The binder covers a patch on a DUF952 domain-containing protein from Xanthomonadales, made up of a short helix and the strands and loop beside it. It is a 74-residue helical minibinder and meets this surface with its first and third helices. All structures here are computed, and every effect on binding is a judgement drawn from how a predictive model rates the interface, not a measurement.

Target sequence: MITSSGPRPAHIFHFADATQWAEQRLCGEYAPPGWEREGFIHCATAEQIPGVAQRHLQGRTNLLRLTLAAADLGDCLRYDWSEASGDWYPHVYSPIPVSAVCAAEIFLPEQGSVA

Starting binder: SELSEKWMSILQILSKEDVTEKDIKEAEKGFEELVKLIIKQNKDPKKAKKLYEAHKSVFEDFKEQAKEKIKARQ

Backbone model:
């Protein structure tokens, strides 16, 4: 079987509202509001971050980039094809356990980087 | 919102690559003001306490990261 993606990275990234992250962290897991409508949480590989920031994050404030350990997401982590982007994107099919979050860093979408 | 803006400003101070001990003290003062906003905006004491604890937890993590940056410069 041939895929368009390379080896699956050990870490993937999710962009969370800093206030919602603070509120949900004490409950032991995190999911953005309304994630149930799609049934999964959007993530990105490191290489995909500039494109995600340009297409989806411009103008957003109060963002943290959460670094997730892929091994801690198990069968809930799947790579799905995006017709719009022509690439495979990591999606998490459950709330993200806080134990899977290795780091939380301010993200500045206009710069495409952490602070 | 006023709460979100204050919260982000605190985290931005602590996230500076050239963060200093003075910056940490400034962020601590900012966090005291954030707590006042949490209480003002959340009259239910149980909700206010949960919000304080959540923000405090993240604040302490960012402070530790800032201290590590200062230590690494020595």

At the start, binder helix 1 rests on the target's A18, N62 and I106, while helix 3 lies against the target's A22, E23, R25 and L26.

The first trial is M8P, in helix 1, where the binder's methionine packs against the target's N62 and I106. The mutation is predicted to weaken binding, and the model can no longer place the binder reliably. Proline lacks the amide hydrogen that a helix needs and cannot match methionine's reach, so it probably costs both local structure and packing. The starting design stays in place.

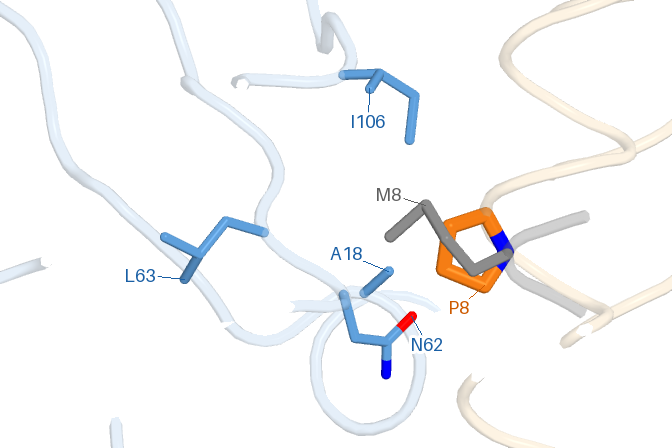
M8P near target A18, N62, L63 and I106, with the old side chain in gray, the new one in orange and the target's residues in blue. Here and below, any dashes link polar atoms that lie close in one sampled model; some don't hold up in repeat predictions, and the text doesn't count them.

The second trial pairs Q12H with A54M. The binder's Q12, in helix 1, lies against target I106, and its A54, in helix 3, sits on target A22 and L26. The calculation strongly disfavors the pair, and no dependable binding pose emerges. Methionine may be too large for a spot where the two helices come close, but the histidine could also be responsible. Neither mutation is kept.

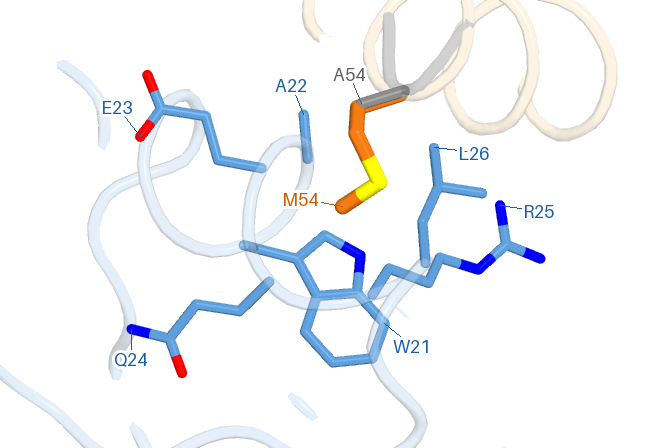
A54M, with the variant laid onto the earlier design's pose, beside target residues W21 through L26.

The third trial combines W7F and Q65L. The tryptophan in helix 1 packs against target A18, while the glutamine in helix 3 only grazes target A104. The modelled interaction gets stronger, and this becomes the best design so far. F7 keeps the contact with A18, and L65 makes no consistent contact with the target. Elsewhere, binder H55 eases away from target A22, and binder S57 loses its hydrogen bonding to target R25. The smaller ring may sit more comfortably against the target helix, and leucine may stabilize the binder's own helix, but this trial cannot separate the two.

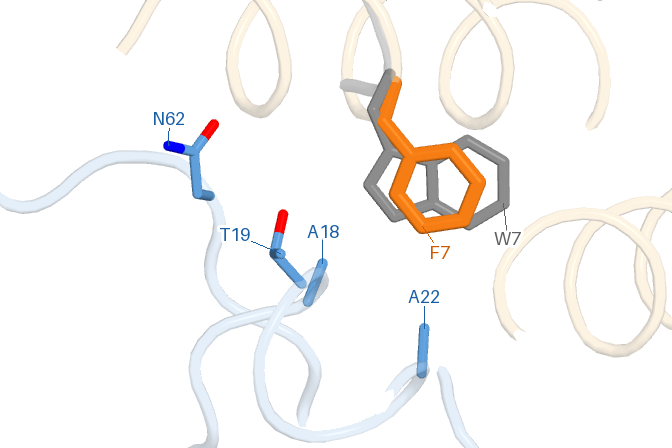
W7F, shown with target A18, T19, A22 and N62.

Next comes H55F, in helix 3, where the histidine now only brushes the target's T19 and A22. This mutation is predicted to boost binding greatly and is carried forward. F55 packs against T19, and the binder's F7 gains a contact with A22. The methyl groups of threonine and alanine offer a small nonpolar surface, which a phenyl ring can probably cover without the cost of burying histidine's polar nitrogens.

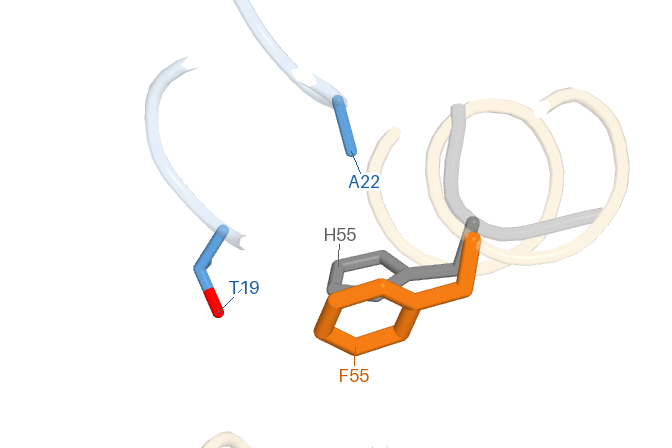
H55F beside target T19 and A22.

The fifth trial makes S15E in helix 1 and E53D in helix 3. Both original residues are peripheral, with the serine lightly touching target I106 and A115 and the glutamate skimming target L26. The variant is predicted to bind much more weakly and is set aside. Its pose shifts: E15 lies against target T61 and hydrogen-bonds to the backbone of N62, while D53 has no lasting contact. Binder S1 and S4 form hydrogen bonds to target E23, S4 loses its bond to T19, and F7 slides from A18 and A22 onto T19. The new polar contacts apparently do not make up for the displaced ring, though either mutation could be behind the shift.

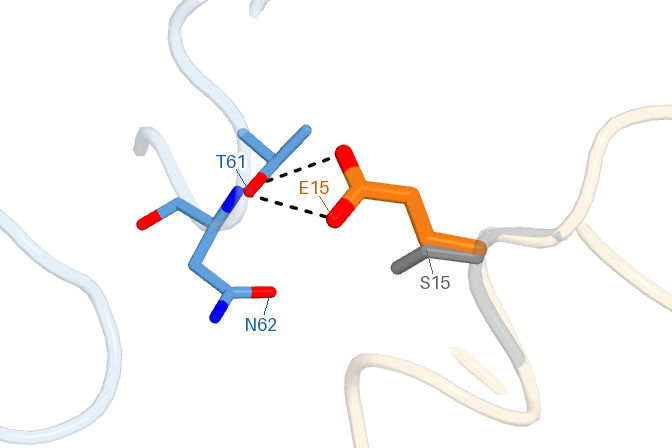
S15E with target T61 and N62, the old binder laid onto the new pose.

The sixth trial, F7W, restores the original tryptophan in place of the phenylalanine that covers target A18 and A22. The modelled interaction gets weaker, so F7 stays. W7 packs against A18, T19 and A22 and hydrogen-bonds to the backbone of A18. Binder F55 picks up target A22 and E23, while binder A54 loses its hold on those same residues. The larger ring may be changing how helix 3 seats, at a cost the added contacts do not repay. Because it is made alone, this mutation shows that phenylalanine is the favored ring here, at least with F55 present.

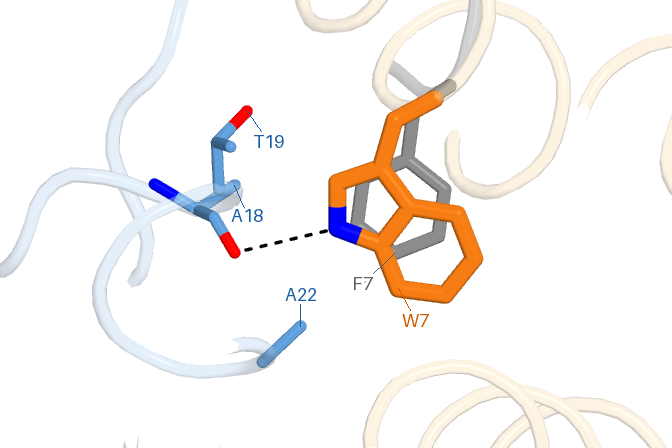
F7W against target A18, T19 and A22.

The seventh trial is A54K, replacing the helix 3 alanine that nestles against target A22, E23 and L26. It is predicted to diminish binding sharply, and the model finds no convincing placement for the binder. Lysine might in principle pair with E23, but there is probably too little room for a long side chain, as may also be the case for the earlier methionine. The mutation is dropped.

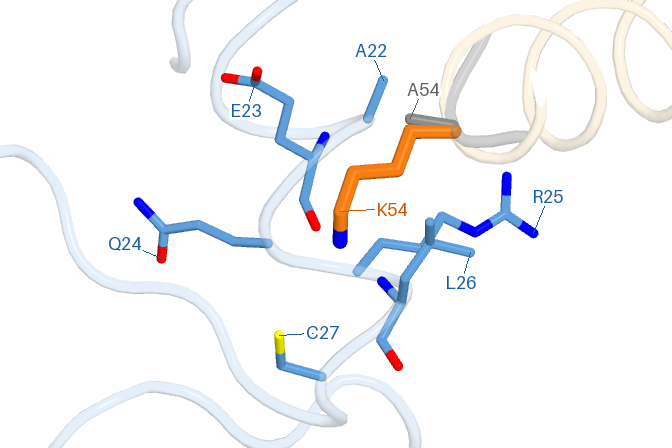
A54K, with the variant laid onto the earlier design's pose, next to target residues A22 through C27.

The eighth trial, A54G, removes the methyl group from the same alanine, still facing target A22, E23 and L26. The calculation favors it, making this the best design so far. G54 itself makes only glancing contact with target A22, R25 and L26, but binder F55 now packs against A22 and binder S57 against L26. Glycine usually destabilizes a helix, so the likely benefit is space: without the methyl, helix 3 can settle closer and let neighboring residues do the packing.

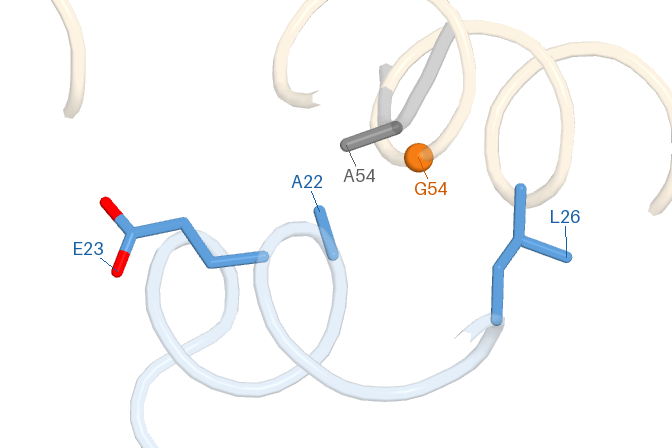
A54G, shown with target A22, E23 and L26.

The ninth trial changes helix 3 with S57V and F62E. The serine rests on target L26 and the phenylalanine on target I106. Together the mutations are predicted to weaken binding severely, leaving no reliable pose, and both are discarded. Putting a carboxylate against a nonpolar isoleucine is a plausible cause. Valine is also a poorer fit for helices than most nonpolar residues and could crowd L26, so the loss cannot be assigned to either alone.

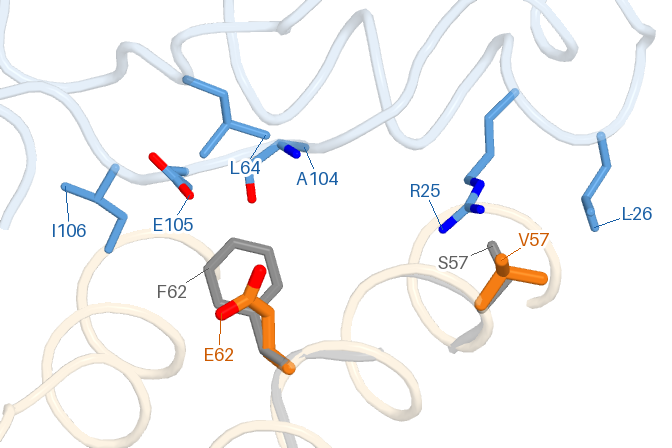
F62E and S57V, with the variant laid onto the earlier design's pose, near target R25, L26, L64, A104, E105 and I106.

The tenth trial is D61W, at the helix 3 aspartate that forms a salt bridge with target R25. The modelled interaction gets much weaker, and D61 is retained. The tryptophan lies against R25 and reaches target C102, A103 and A104. Binder S57 gains a hydrogen bond to R25, while binder V58 loses its packing on that arginine. The ring touches more of the target, but this seems a poor substitute for a charge partner that may also hold R25 in position.

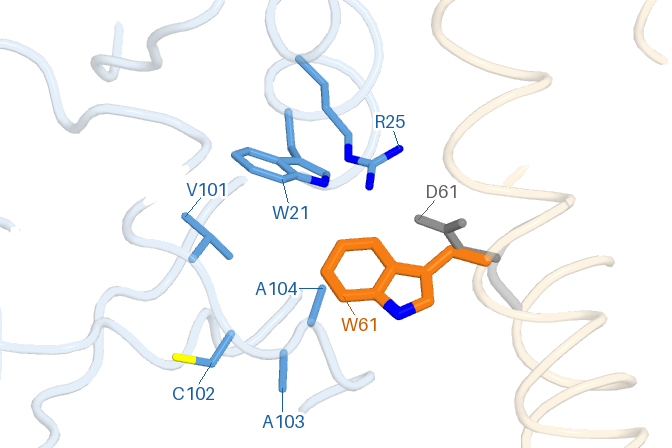
D61W among target W21, R25 and V101 through A104.

The eleventh trial joins F7R to D61N, altering the ring that covers target A18 and A22 and the aspartate paired with target R25. This variant is strongly disfavored by the calculation, which cannot settle on a pose, and it is not kept. Arginine brings a charge to a nonpolar patch, and asparagine keeps the aspartate's shape while removing its charge. Either could account for the result.

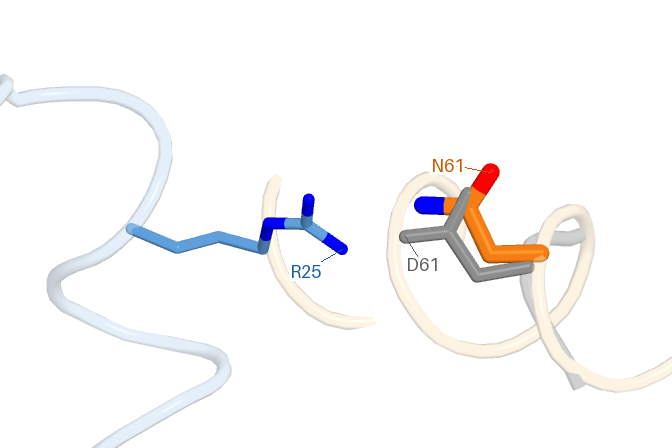
D61N, with the variant laid onto the earlier design's pose, beside target R25.

The twelfth trial, K67E, reverses the charge of a helix 3 residue that has no regular contact with the target. Predicted binding is essentially unchanged, and the best design so far keeps its lysine. E67 also stays clear of the target, and the only contact gained is between binder S57 and target R25. This position probably lies too far from the interface for its charge to matter much.

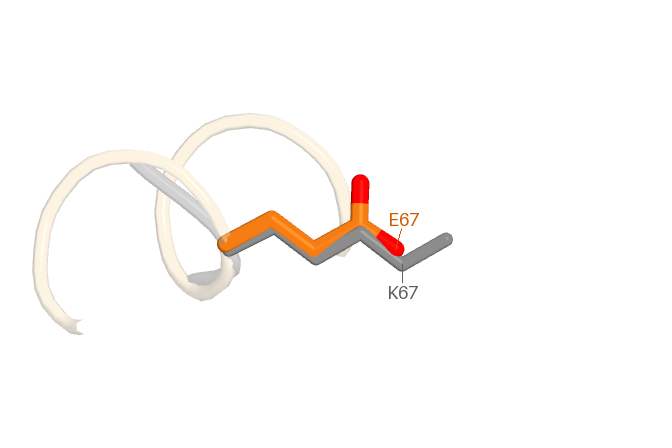
K67E, with no target residue close enough to be drawn.

The thirteenth trial makes F55A and V58Y in helix 3. The phenylalanine packs against target T19 and A22, and the valine against A22 and R25. The variant is predicted to bind far more weakly and is rejected. The binder adopts a different pose, in which A55 touches target W88, while Y58 packs against R8, T45, Y79 and W88 and hydrogen-bonds to Q48 and the backbone of W88. These contacts belong to another surface and offer no evidence of a better fit. Removing a large ring and adding one a turn away probably spoils the match to the original patch, although the separate effects are unknown.

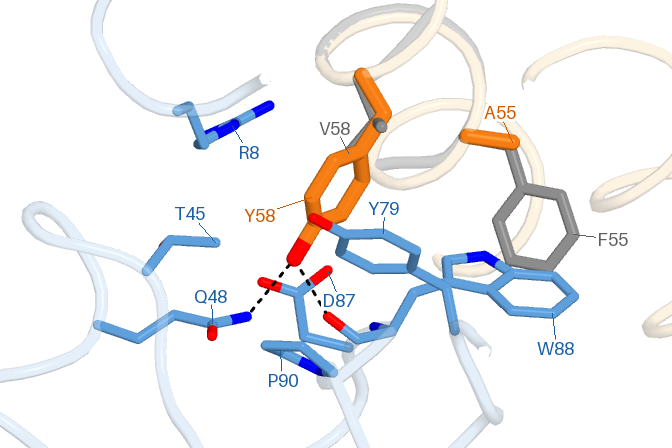
V58Y and F55A with target R8, T45, Q48, Y79, D87, W88 and P90, the old binder laid onto the new pose.

The fourteenth trial is F62M, at the helix 3 ring that rests on target I106. The mutation is predicted to diminish binding and is not adopted. M62 still reaches I106, but binder M8 and Q12 lose their packing there, and binder S57 leaves target L26. New contacts appear between binder S4 and target T19, M8 and T61, and S15 and I106. A flexible methionine may support the cluster around I106 less well than a rigid phenyl ring does.

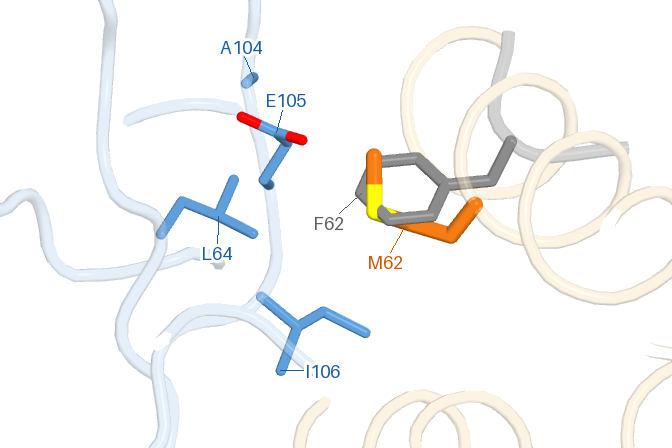
F62M near target L64, A104, E105 and I106.

The fifteenth trial, F62Y, adds a hydroxyl to that same ring on target I106. Here the modelled interaction gets weaker, so F62 remains. Y62 preserves the packing on I106 and hydrogen-bonds to the backbone of target A104 and I106. The contacts alone do not explain the loss. The hydroxyl may cost more to strip of water than its bonds return, which would fit a site that prefers a ring both rigid and wholly nonpolar.

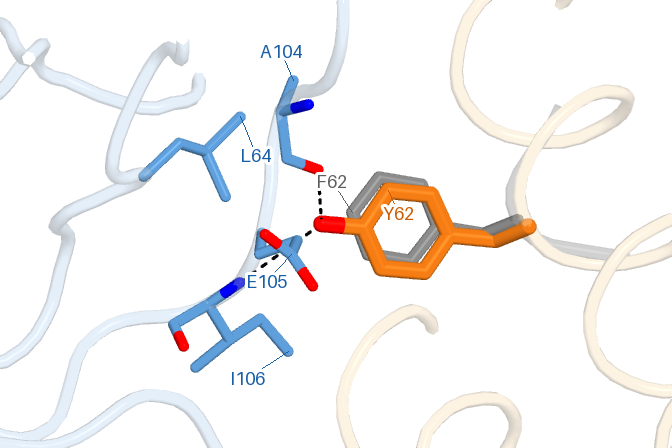
F62Y, shown with target L64, A104, E105 and I106.

The sixteenth trial is G54V, at the helix 3 glycine that lightly touches target A22, R25 and L26. It is predicted to weaken binding drastically, with no trustworthy pose, and the glycine stays. Valine branches right next to the backbone and probably holds the helices apart. That reading agrees with the results for lysine and alanine, and with the less clear-cut methionine trial.

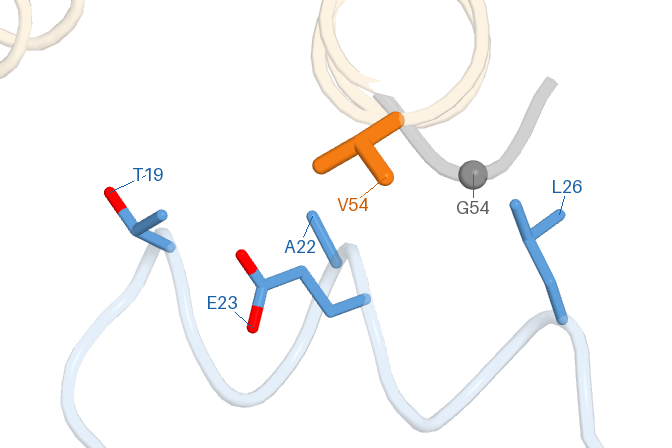
G54V facing target T19, A22, E23 and L26.

The best design overall comes from the eighth trial and carries W7F, A54G, H55F and Q65L. It is predicted to bind much more tightly than the starting design, and the model is confident in its interface.

Final binder: SELSEKFMSILQILSKEDVTEKDIKEAEKGFEELVKLIIKQNKDPKKAKKLYEGFKSVFEDFKELAKEKIKARQ

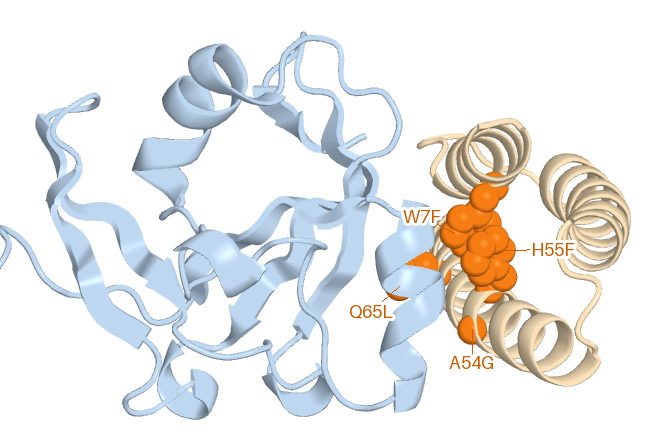
The whole final complex, with the target in pale blue, the binder in pale orange and the side chains that differ from the start as orange spheres.

On this target, the predictions favor close nonpolar packing over the short helix and around I106, with a salt bridge alongside. The target's A18, T19 and A22 are best covered by phenylalanines at binder positions 7 and 55, which are preferred over tryptophan and histidine respectively. Position 54 does best with no side chain, apparently allowing F55 to reach target A22 and S57 to reach L26. Target R25 is best served by aspartate at binder position 61, with V58 packing beside it. Around target I106, phenylalanine at position 62 is favored over methionine and tyrosine, and it shares that surface with binder M8, L11 and Q12. Binder L11, and L51 against target E23, are untested, and L65 has no demonstrated role of its own. Position 67 tolerates either charge.

The calculations argue against bulk at position 54, proline at position 8 and trading the salt bridge for a large ring. Charges at positions 7 and 62 also look unpromising, although they appear only in paired mutations. Extra contacts are an unreliable guide, since tryptophan at 7, tyrosine at 62 and tryptophan at 61 each add some and are all predicted to weaken binding.